# Substitutions in an antibody Fv modelled against S-adenosylmethionine tRNA ribosyltransferase

A lone tryptophan, set between a glutamate and an arginine, marked the largely basic site examined on a bacterial S-adenosylmethionine tRNA ribosyltransferase. All structures and outcomes described here came from computation, and none was measured.

Target sequence: MTKGNQIEAEIRRQTREHGPQASICPSEVARALAAPPPSEEWRTLLSAVRRAAVRLAEAGEIDILRKGKPADSATAKGVIRLRLRPPPDPA

Starting Fv: VH: QVQLQQWGAGLLKPSETLSLTCAVYGGSFSKYDWSWIRQPPGKGLEWIGEISGSGSLFYNPSLKSRVTMSVDTSKNQFSLKVSSVTAADTAVYFCARHTEVGLDFDVWGKGTTVTVSS VL: QSVLTQPPSASGTPGQRVSISCSGSSSNIGDNDVWWYQQLPGTAPKLLIFIDDERPSGVPDRFSGSKSGTSASLAISGLRSEDEADYYCAAPDSSTAANVFGTGTKVTVL

In silico complex, binder last:
Amino acid sequence: MTKGNQIEAEIRRQTREHGPQASICPSEVARALAAPPPSEEWRTLLSAVRRAAVRLAEAGEIDILRKGKPADSATAKGVIRLRLRPPPDPA
Amino acid sequence: QVQLQQWGAGLLKPSETLSLTCAVYGGSFSKYDWSWIRQPPGKGLEWIGEISGSGSLFYNPSLKSRVTMSVDTSKNQFSLKVSSVTAADTAVYFCARHTEVGLDFDVWGKGTTVTVSS
Amino acid sequence: QSVLTQPPSASGTPGQRVSISCSGSSSNIGDNDVWWYQQLPGTAPKLLIFIDDERPSGVPDRFSGSKSGTSASLAISGLRSEDEADYYCAAPDSSTAANVFGTGTKVTVL
Repeated sequence: MTKGNQIEAEIRRQTREHGPQASICPSEVARALAAPPPSEEWRTLLSAVRRAAVRLAEAGEIDILRKGKPADSATAKGVIRLRLRPPPDPA
Repeated sequence: QVQLQQWGAGLLKPSETLSLTCAVYGGSFSKYDWSWIRQPPGKGLEWIGEISGSGSLFYNPSLKSRVTMSVDTSKNQFSLKVSSVTAADTAVYFCARHTEVGLDFDVWGKGTTVTVSS
Repeated sequence: QSVLTQPPSASGTPGQRVSISCSGSSSNIGDNDVWWYQQLPGTAPKLLIFIDDERPSGVPDRFSGSKSGTSASLAISGLRSEDEADYYCAAPDSSTAANVFGTGTKVTVL
């Protein structure tokens, strides 16, 4: 499994665990994937977590939240949170 | 009300090890991250590093070779050691609380003045 | 090596508006948000602005933050004597994975 696939899987796991009514921080994903404490690796993973989150958001699986509101990849800089995207309502 | 109390030796000779401790009262230790920040006399703030209640940590790369942080969850305390001190390490040292966001320091200790003799 | 550059001082009379700049780079302010801290003489810093322009509860609305490109600004409108303090910007730096503070600005109320 590539590192990018590993990160995407962890984002899916955490967002699904918290459900579409809650959000997670990318730091929580990075800390879960990093070597056990004491380790500094988690901060070095943050850019990769952000890139994986963008891929999942573009695929429609999650929302990237900026100040509590959905944002696109052009506004996905700075502090963000990640949330499971609810499935569309049935027609 | 959350309060941070900090202590440690304030006067050191060059090459000694600085050792400071910060105790957390009135709040959750495990829900937050904890940092040390220092301020040389008449100068600005420098972030030293952070540690979570579970022991996840990161040190400022400019200081990493000399810095060790640790946590004691049974006492709700976290500690800083800086080895091989010089006059450049003379500063007021603050402990501070923040979330995983990283720069939202909303509770601070009162500071400990550390002087390294010349 | 990363530092956020601020003017060393700024001044105004009561009621005036004072602005403090914070200049960084693409890896810090450009890629990230900015925090501002107020430090009254002899005290620890206090969070004043977070995420570029948000105010914590209890911070008056005469304090405002903004960000453009690789620079940020703190404005204090309706300047008061209790605003005499040191002010610091802060941001993460993506190139080092560390947090950096600005050089600080002493605001004097004349």

Residues were numbered sequentially along each chain, not by an antibody scheme. In the starting model, heavy-chain CDR-H2 lay against target Trp42 and its neighbours Glu40 and Arg43, while CDR-H3 reached target Val79 and Arg81. Light-chain carboxylates paired with target Arg66, Lys67 and Lys77. A script made each design from the current lead, initially the starting Fv.

## Heavy-chain Ser56→Asp and light-chain Ile51→Phe

The predicted binding outcome for heavy-chain Ser56→Asp with light-chain Ile51→Phe was a large loss. The serine had rested against target Arg31, and the isoleucine against target Lys67 and Val79. No reliable pose emerged, so crowding by the phenyl ring was only one possible explanation.

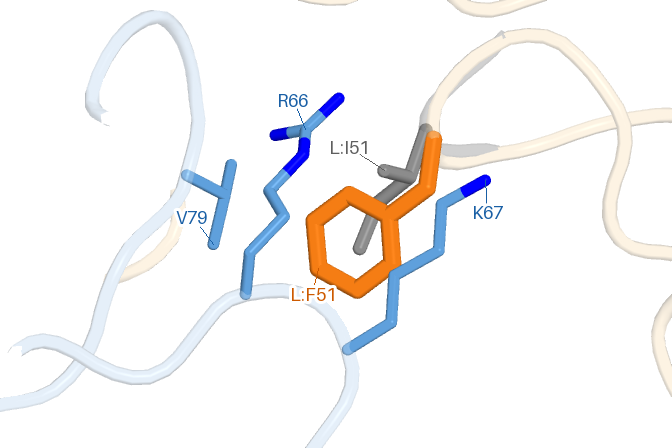
Light-chain Ile51→Phe is overlaid on the earlier pose, with the old side chain gray, the new one orange, and target Arg66, Lys67 and Val79 blue. The close-ups each come from a single predicted structure, whose polar contacts are dashed; the description keeps to bonds found in a majority of the models.

## Heavy-chain Phe58→Tyr and light-chain Asp52→Tyr

In the design carrying heavy-chain Phe58→Tyr and light-chain Asp52→Tyr, modelled recognition was far poorer than in the current lead. The phenylalanine had contacted target Glu40 and Arg43, and the aspartate had formed a salt bridge with target Arg66. A neutral tyrosine could not replace that charge, but without a trustworthy pose neither substitution could be singled out.

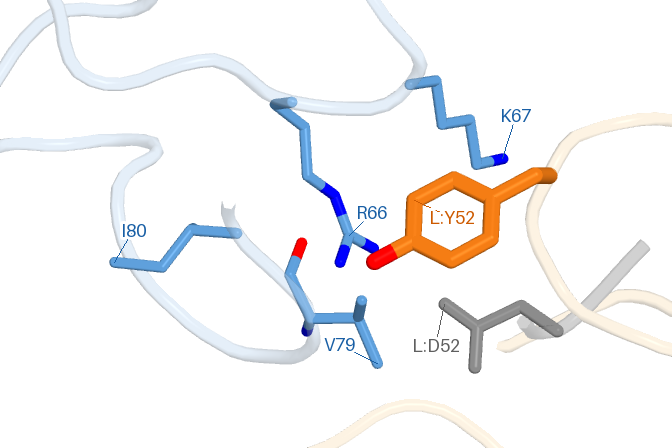
Light-chain Asp52→Tyr is superimposed on the earlier pose beside target Arg66, Lys67 and Val79.

## Heavy-chain Phe58→Tyr and light-chain Ala98→Ile

Owing to heavy-chain Phe58→Tyr and light-chain Ala98→Ile, the computed interaction was severely undermined. Both original residues had bordered target Arg43, the alanine only marginally. An added hydroxyl and a branched side chain may have crowded this region, although the complex could not be placed with confidence.

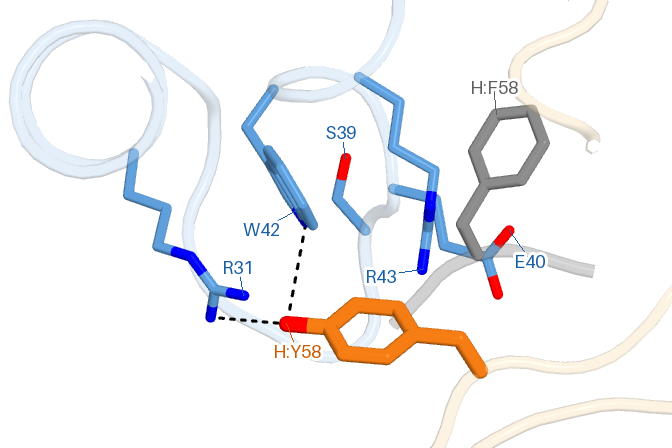
Heavy-chain Phe58→Tyr is shown with target Glu40, Trp42 and Arg43.

## Heavy-chain Ser52→Ala and light-chain Ile51→Asp

As a result of heavy-chain Ser52→Ala and light-chain Ile51→Asp, predicted affinity fell sharply. The serine had only grazed target Arg31, whereas the isoleucine had covered target Lys67 and Val79. Burying a carboxylate against valine would plausibly be costly, even near a lysine, but there was no dependable structure to confirm this.

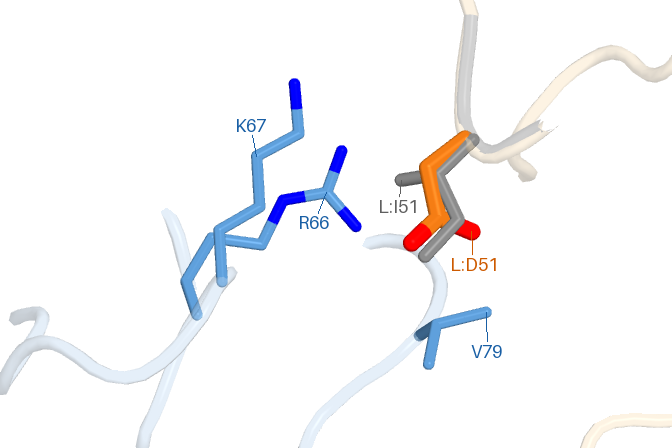
Light-chain Ile51→Asp is laid onto the earlier pose near target Arg66, Lys67 and Val79.

## Heavy-chain Leu57→Thr and light-chain Ala98→Ile

For heavy-chain Leu57→Thr with light-chain Ala98→Ile, expected affinity went down. Threonine kept the backbone hydrogen bond to target Trp42 but lost the leucine's packing against target Pro38 and Glu40, and the isoleucine found no steady partner. Heavy-chain Trp47 also stopped packing against target Arg43, as did heavy-chain Tyr59 and Lys64 against target Glu40, suggesting a general loosening.

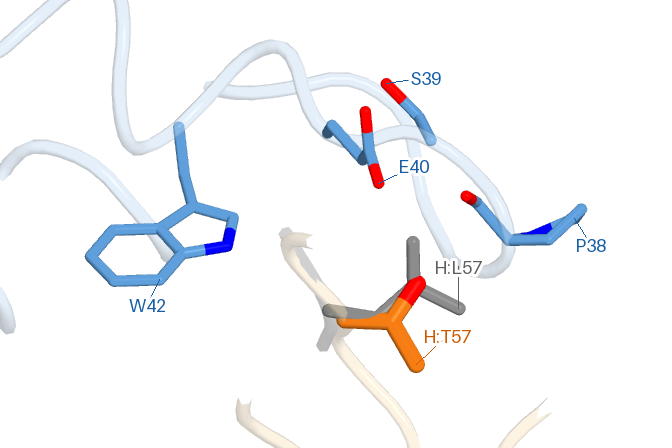
Heavy-chain Leu57→Thr is shown with target Pro38, Glu40 and Trp42.

## Heavy-chain Leu57→Tyr and light-chain Asn99→Asp

The binding prediction for heavy-chain Leu57→Tyr with light-chain Asn99→Asp was a substantial loss. The leucine had fitted against target Pro38 and Glu40, while the asparagine had scarcely reached target Arg43. Tyrosine may have been too bulky there, but the geometry remained unresolved.

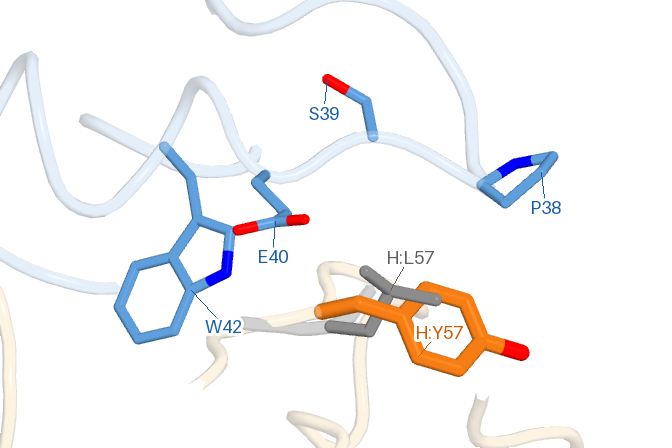
Heavy-chain Leu57→Tyr is overlaid on the earlier pose beside target Pro38, Glu40 and Trp42.

## Heavy-chain Glu100→Tyr and light-chain Glu54→Asp

With heavy-chain Glu100→Tyr and light-chain Glu54→Asp, computed recognition was much weaker than in the current lead. Although close to the like charge of target Glu28, the heavy-chain glutamate had contacted target Cys25 and Ser27 and paired with Arg81. The light-chain glutamate had paired with target Lys67. Removing one carboxylate and shortening the other's reach might have compromised both salt bridges, though no credible pose was obtained.

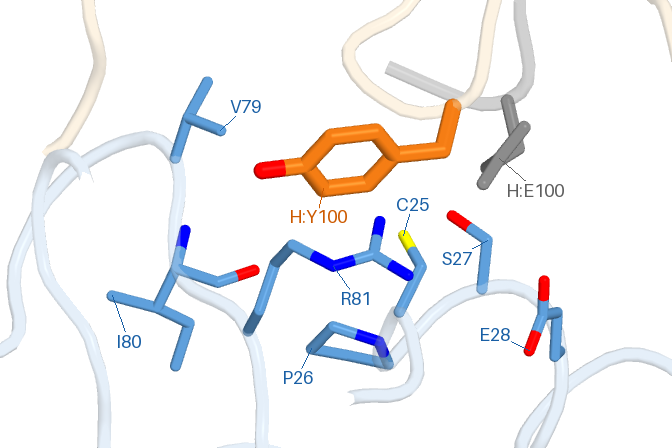
Heavy-chain Glu100→Tyr is placed on the earlier pose among target Cys25, Ser27, Glu28 and Arg81.

## Heavy-chain Asp33→Gln and Tyr59→Arg

Through heavy-chain Asp33→Gln and Tyr59→Arg, the modelled interaction was reinforced. In CDR-H1, glutamine replaced a salt bridge to target Arg31 with a hydrogen bond. Arginine retained the backbone hydrogen bond to target Glu40 and exchanged the tyrosine's packing for a salt bridge to that residue.

Elsewhere, heavy-chain Trp47 and Lys64 lost packing contacts, and heavy-chain Glu100 lost its backbone hydrogen bond to target Ser27. The new charge pair may have outweighed these costs, but neither substitution was tested alone. Both were carried forward in the new lead.

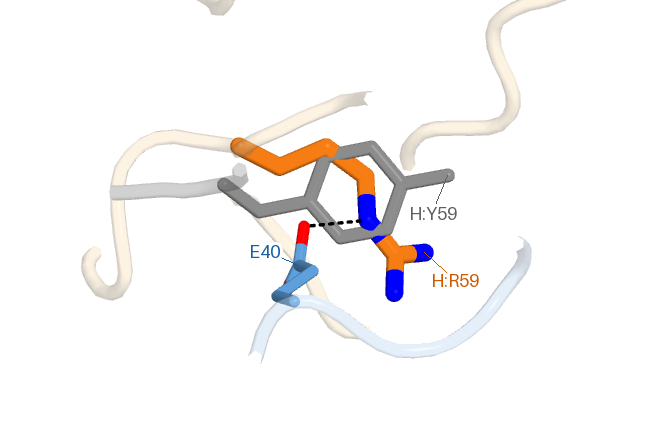
Heavy-chain Tyr59→Arg is shown with target Glu40.

## Heavy-chain Gln33→Asp and light-chain Ile51→Gln

After heavy-chain Gln33→Asp and light-chain Ile51→Gln, predicted affinity was essentially neither gained nor lost. Aspartate restored the salt bridge to target Arg31. The new glutamine stayed against target Val79 and traded packing with target Lys67 for a backbone hydrogen bond. Either both substitutions were tolerated or their effects cancelled, and the current lead was retained.

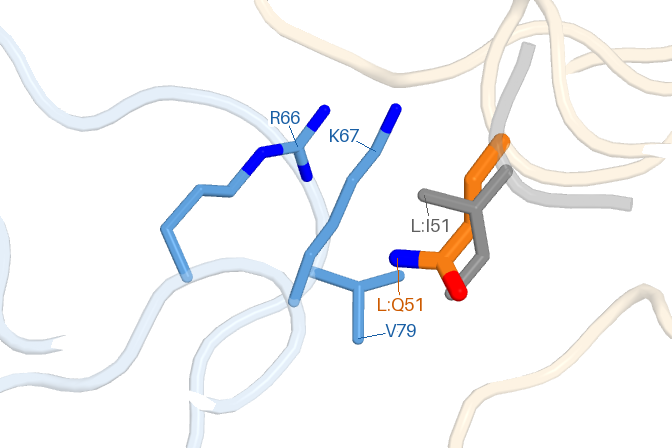
Light-chain Ile51→Gln appears beside target Arg66, Lys67 and Val79.

## Light-chain Gly30→Tyr and Ala97→Glu

For light-chain Gly30→Tyr with Ala97→Glu, expected affinity stayed about level. Tyrosine, like glycine, merely brushed target Lys77, while glutamate gave up the alanine's packing and backbone hydrogen bond with target Arg43 without forming a salt bridge.

Heavy-chain Glu50 lost its contacts with target Trp42 and Arg43, and heavy-chain Phe58 its contact with target Glu40. In possible compensation, heavy-chain Leu57 gained a backbone hydrogen bond with target Ser39, and light-chain Asp31 regained its pairing with target Lys77. Neither substitution was kept.

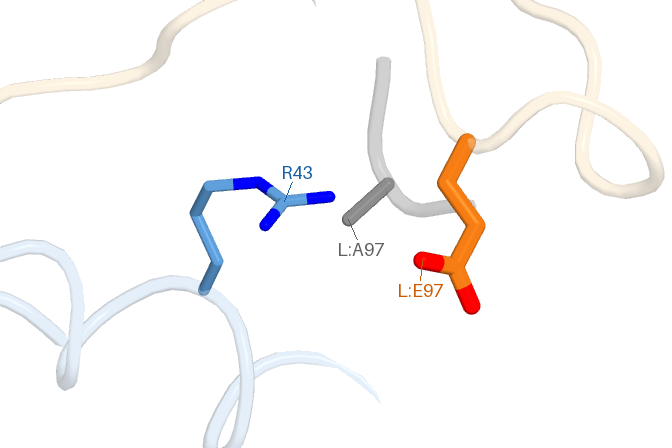
Light-chain Ala97→Glu is shown with target Arg43.

## Heavy-chain Val101→Glu and light-chain Ala97→Tyr

The binding prediction for heavy-chain Val101→Glu with light-chain Ala97→Tyr was a gain. Glutamate preserved the valine's contact with target Val79 and took over the salt bridge to target Arg81 from heavy-chain Glu100, which now paired with target Arg31 and lay against Glu28. Tyrosine kept both of the alanine's interactions with target Arg43 and extended the packing to Thr44, although heavy-chain Glu50 lost contact with target Trp42.

Engaging two arginines from CDR-H3 and covering more of the helix could each have helped. This design became the current lead.

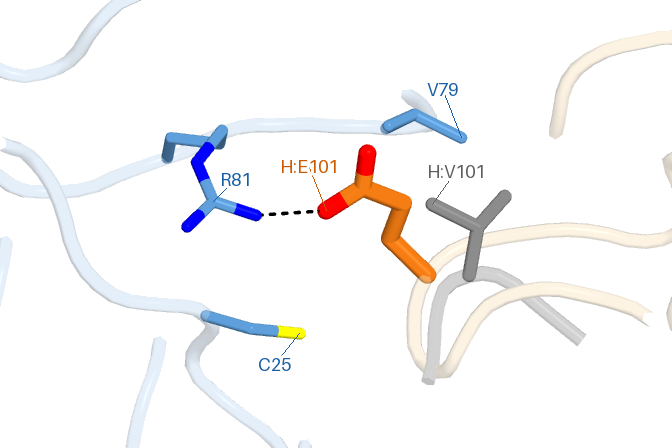
Heavy-chain Val101→Glu appears with target Cys25, Val79 and Arg81.

## Heavy-chain Ser56→Thr and Phe58→Tyr

In the design with heavy-chain Ser56→Thr and Phe58→Tyr, modelled recognition fell far below that of the current lead. The original residues had lain against target Arg31, Glu40 and Arg43. Only a methyl and a hydroxyl were added, which suggested little spare room, but no reliable pose was available to show a clash.

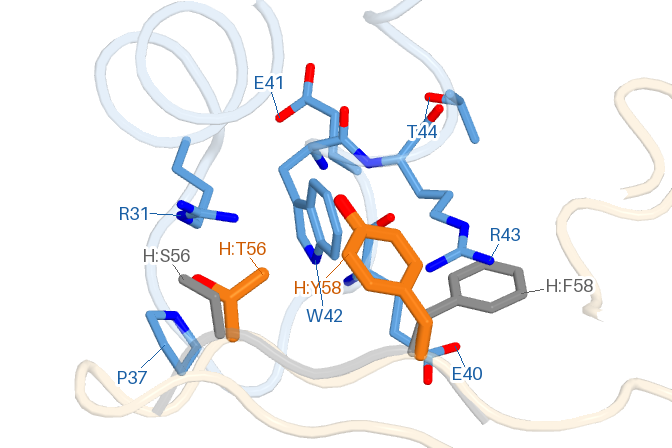
Heavy-chain Ser56→Thr and Phe58→Tyr are overlaid on the earlier pose near target Arg31, Glu40, Trp42 and Arg43.

## Heavy-chain Arg59→Asn and light-chain Asp53→Gln

Because of heavy-chain Arg59→Asn and light-chain Asp53→Gln, the computed interaction was greatly weakened. The arginine had paired with target Glu40 and the aspartate with target Lys67. Replacing two salt-bridging groups with neutral amides was a plausible cause, though the new arrangement was uncertain.

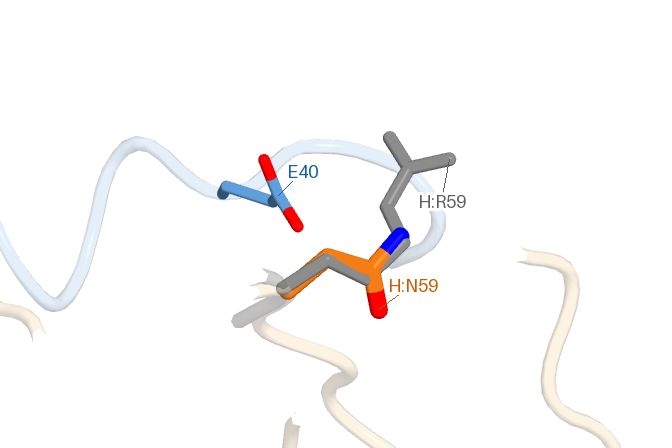
Heavy-chain Arg59→Asn is superimposed on the earlier pose beside target Glu40.

## Heavy-chain Gln33→Glu and Phe58→Tyr

As a result of heavy-chain Gln33→Glu and Phe58→Tyr, much predicted affinity was lost. In the current lead, the glutamine hardly touched target Arg31, whereas the phenylalanine still lay against target Glu40 and Arg43. As with every design containing this tyrosine, no convincing pose was found. That pattern implicated the hydroxyl, although the substitution was never isolated.

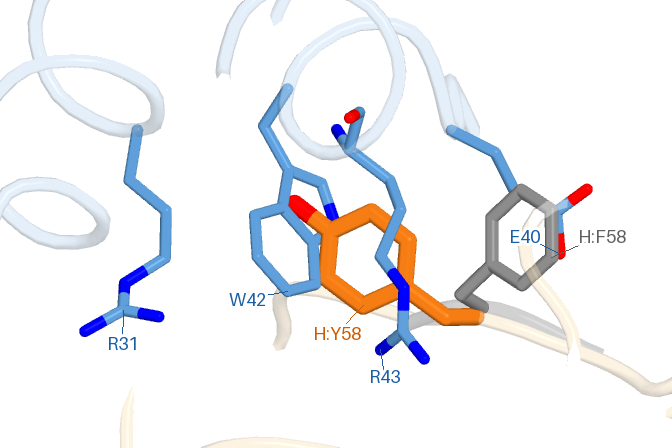
Heavy-chain Phe58→Tyr is shown among target Arg31, Glu40, Trp42 and Arg43.

## Light-chain Asp33→Glu and Tyr97→Trp

For light-chain Asp33→Glu with Tyr97→Trp, expected affinity went steeply down. Glutamate kept the aspartate's interactions with target Arg66, Gly78 and Val79 and added packing against the valine. Tryptophan held on to target Arg43 but contacted Leu46 instead of Thr44. Light-chain Asp52 lost its salt bridge to target Arg66, yet these modest changes did not readily explain so large a decline.

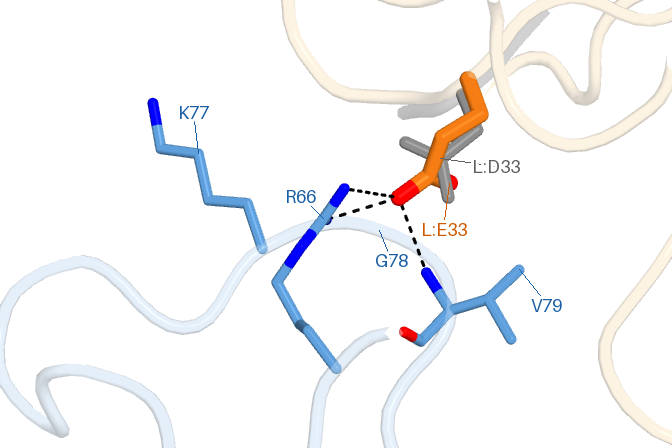
Light-chain Asp33→Glu appears with target Arg66, Gly78 and Val79.

## The resulting Fv and the preferences of the site

The best design overall combined heavy-chain Asp33→Gln, Tyr59→Arg and Val101→Glu with light-chain Ala97→Tyr. It was predicted to bind better than the starting Fv, and its interface was modelled with moderate confidence.

Final Fv: VH: QVQLQQWGAGLLKPSETLSLTCAVYGGSFSKYQWSWIRQPPGKGLEWIGEISGSGSLFRNPSLKSRVTMSVDTSKNQFSLKVSSVTAADTAVYFCARHTEEGLDFDVWGKGTTVTVSS VL: QSVLTQPPSASGTPGQRVSISCSGSSSNIGDNDVWWYQQLPGTAPKLLIFIDDERPSGVPDRFSGSKSGTSASLAISGLRSEDEADYYCAAPDSSTYANVFGTGTKVTVL

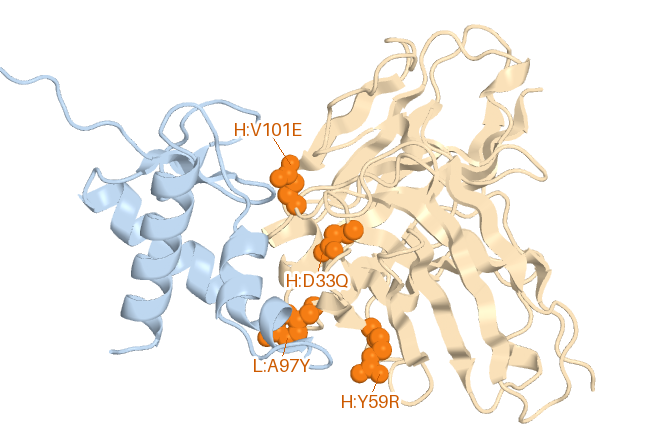
The final complex is shown with the target pale blue, the binder pale orange and the substituted side chains as orange spheres.

The predictions favored carboxylates facing the target's basic residues: heavy-chain Glu50, Glu100 and Glu101 at target Arg43, Arg31 and Arg81 respectively, light-chain Asp33 and Asp52 at target Arg66, and light-chain Asp53 and Glu54 at target Lys67. Target Glu40 called for the opposite charge, supplied by heavy-chain Arg59 and Lys64.

Around target Trp42, they favored a small serine at heavy-chain position 56, leucine at 57 and phenylalanine at 58, with light-chain Tyr97 spanning target Arg43 and Thr44. Target Val79 was covered by light-chain Trp35 and an uncharged residue at light-chain position 51, where glutamine appeared an acceptable alternative to isoleucine.

Because substitutions came in pairs, the cautions remained inferences. The predictions argued most consistently against tyrosine at heavy-chain position 58. They also disfavored neutralising the charges facing target Glu40, Arg66, Lys67 or Arg81, placing phenylalanine or aspartate at light-chain position 51, and assuming that a slightly larger side chain would be harmless.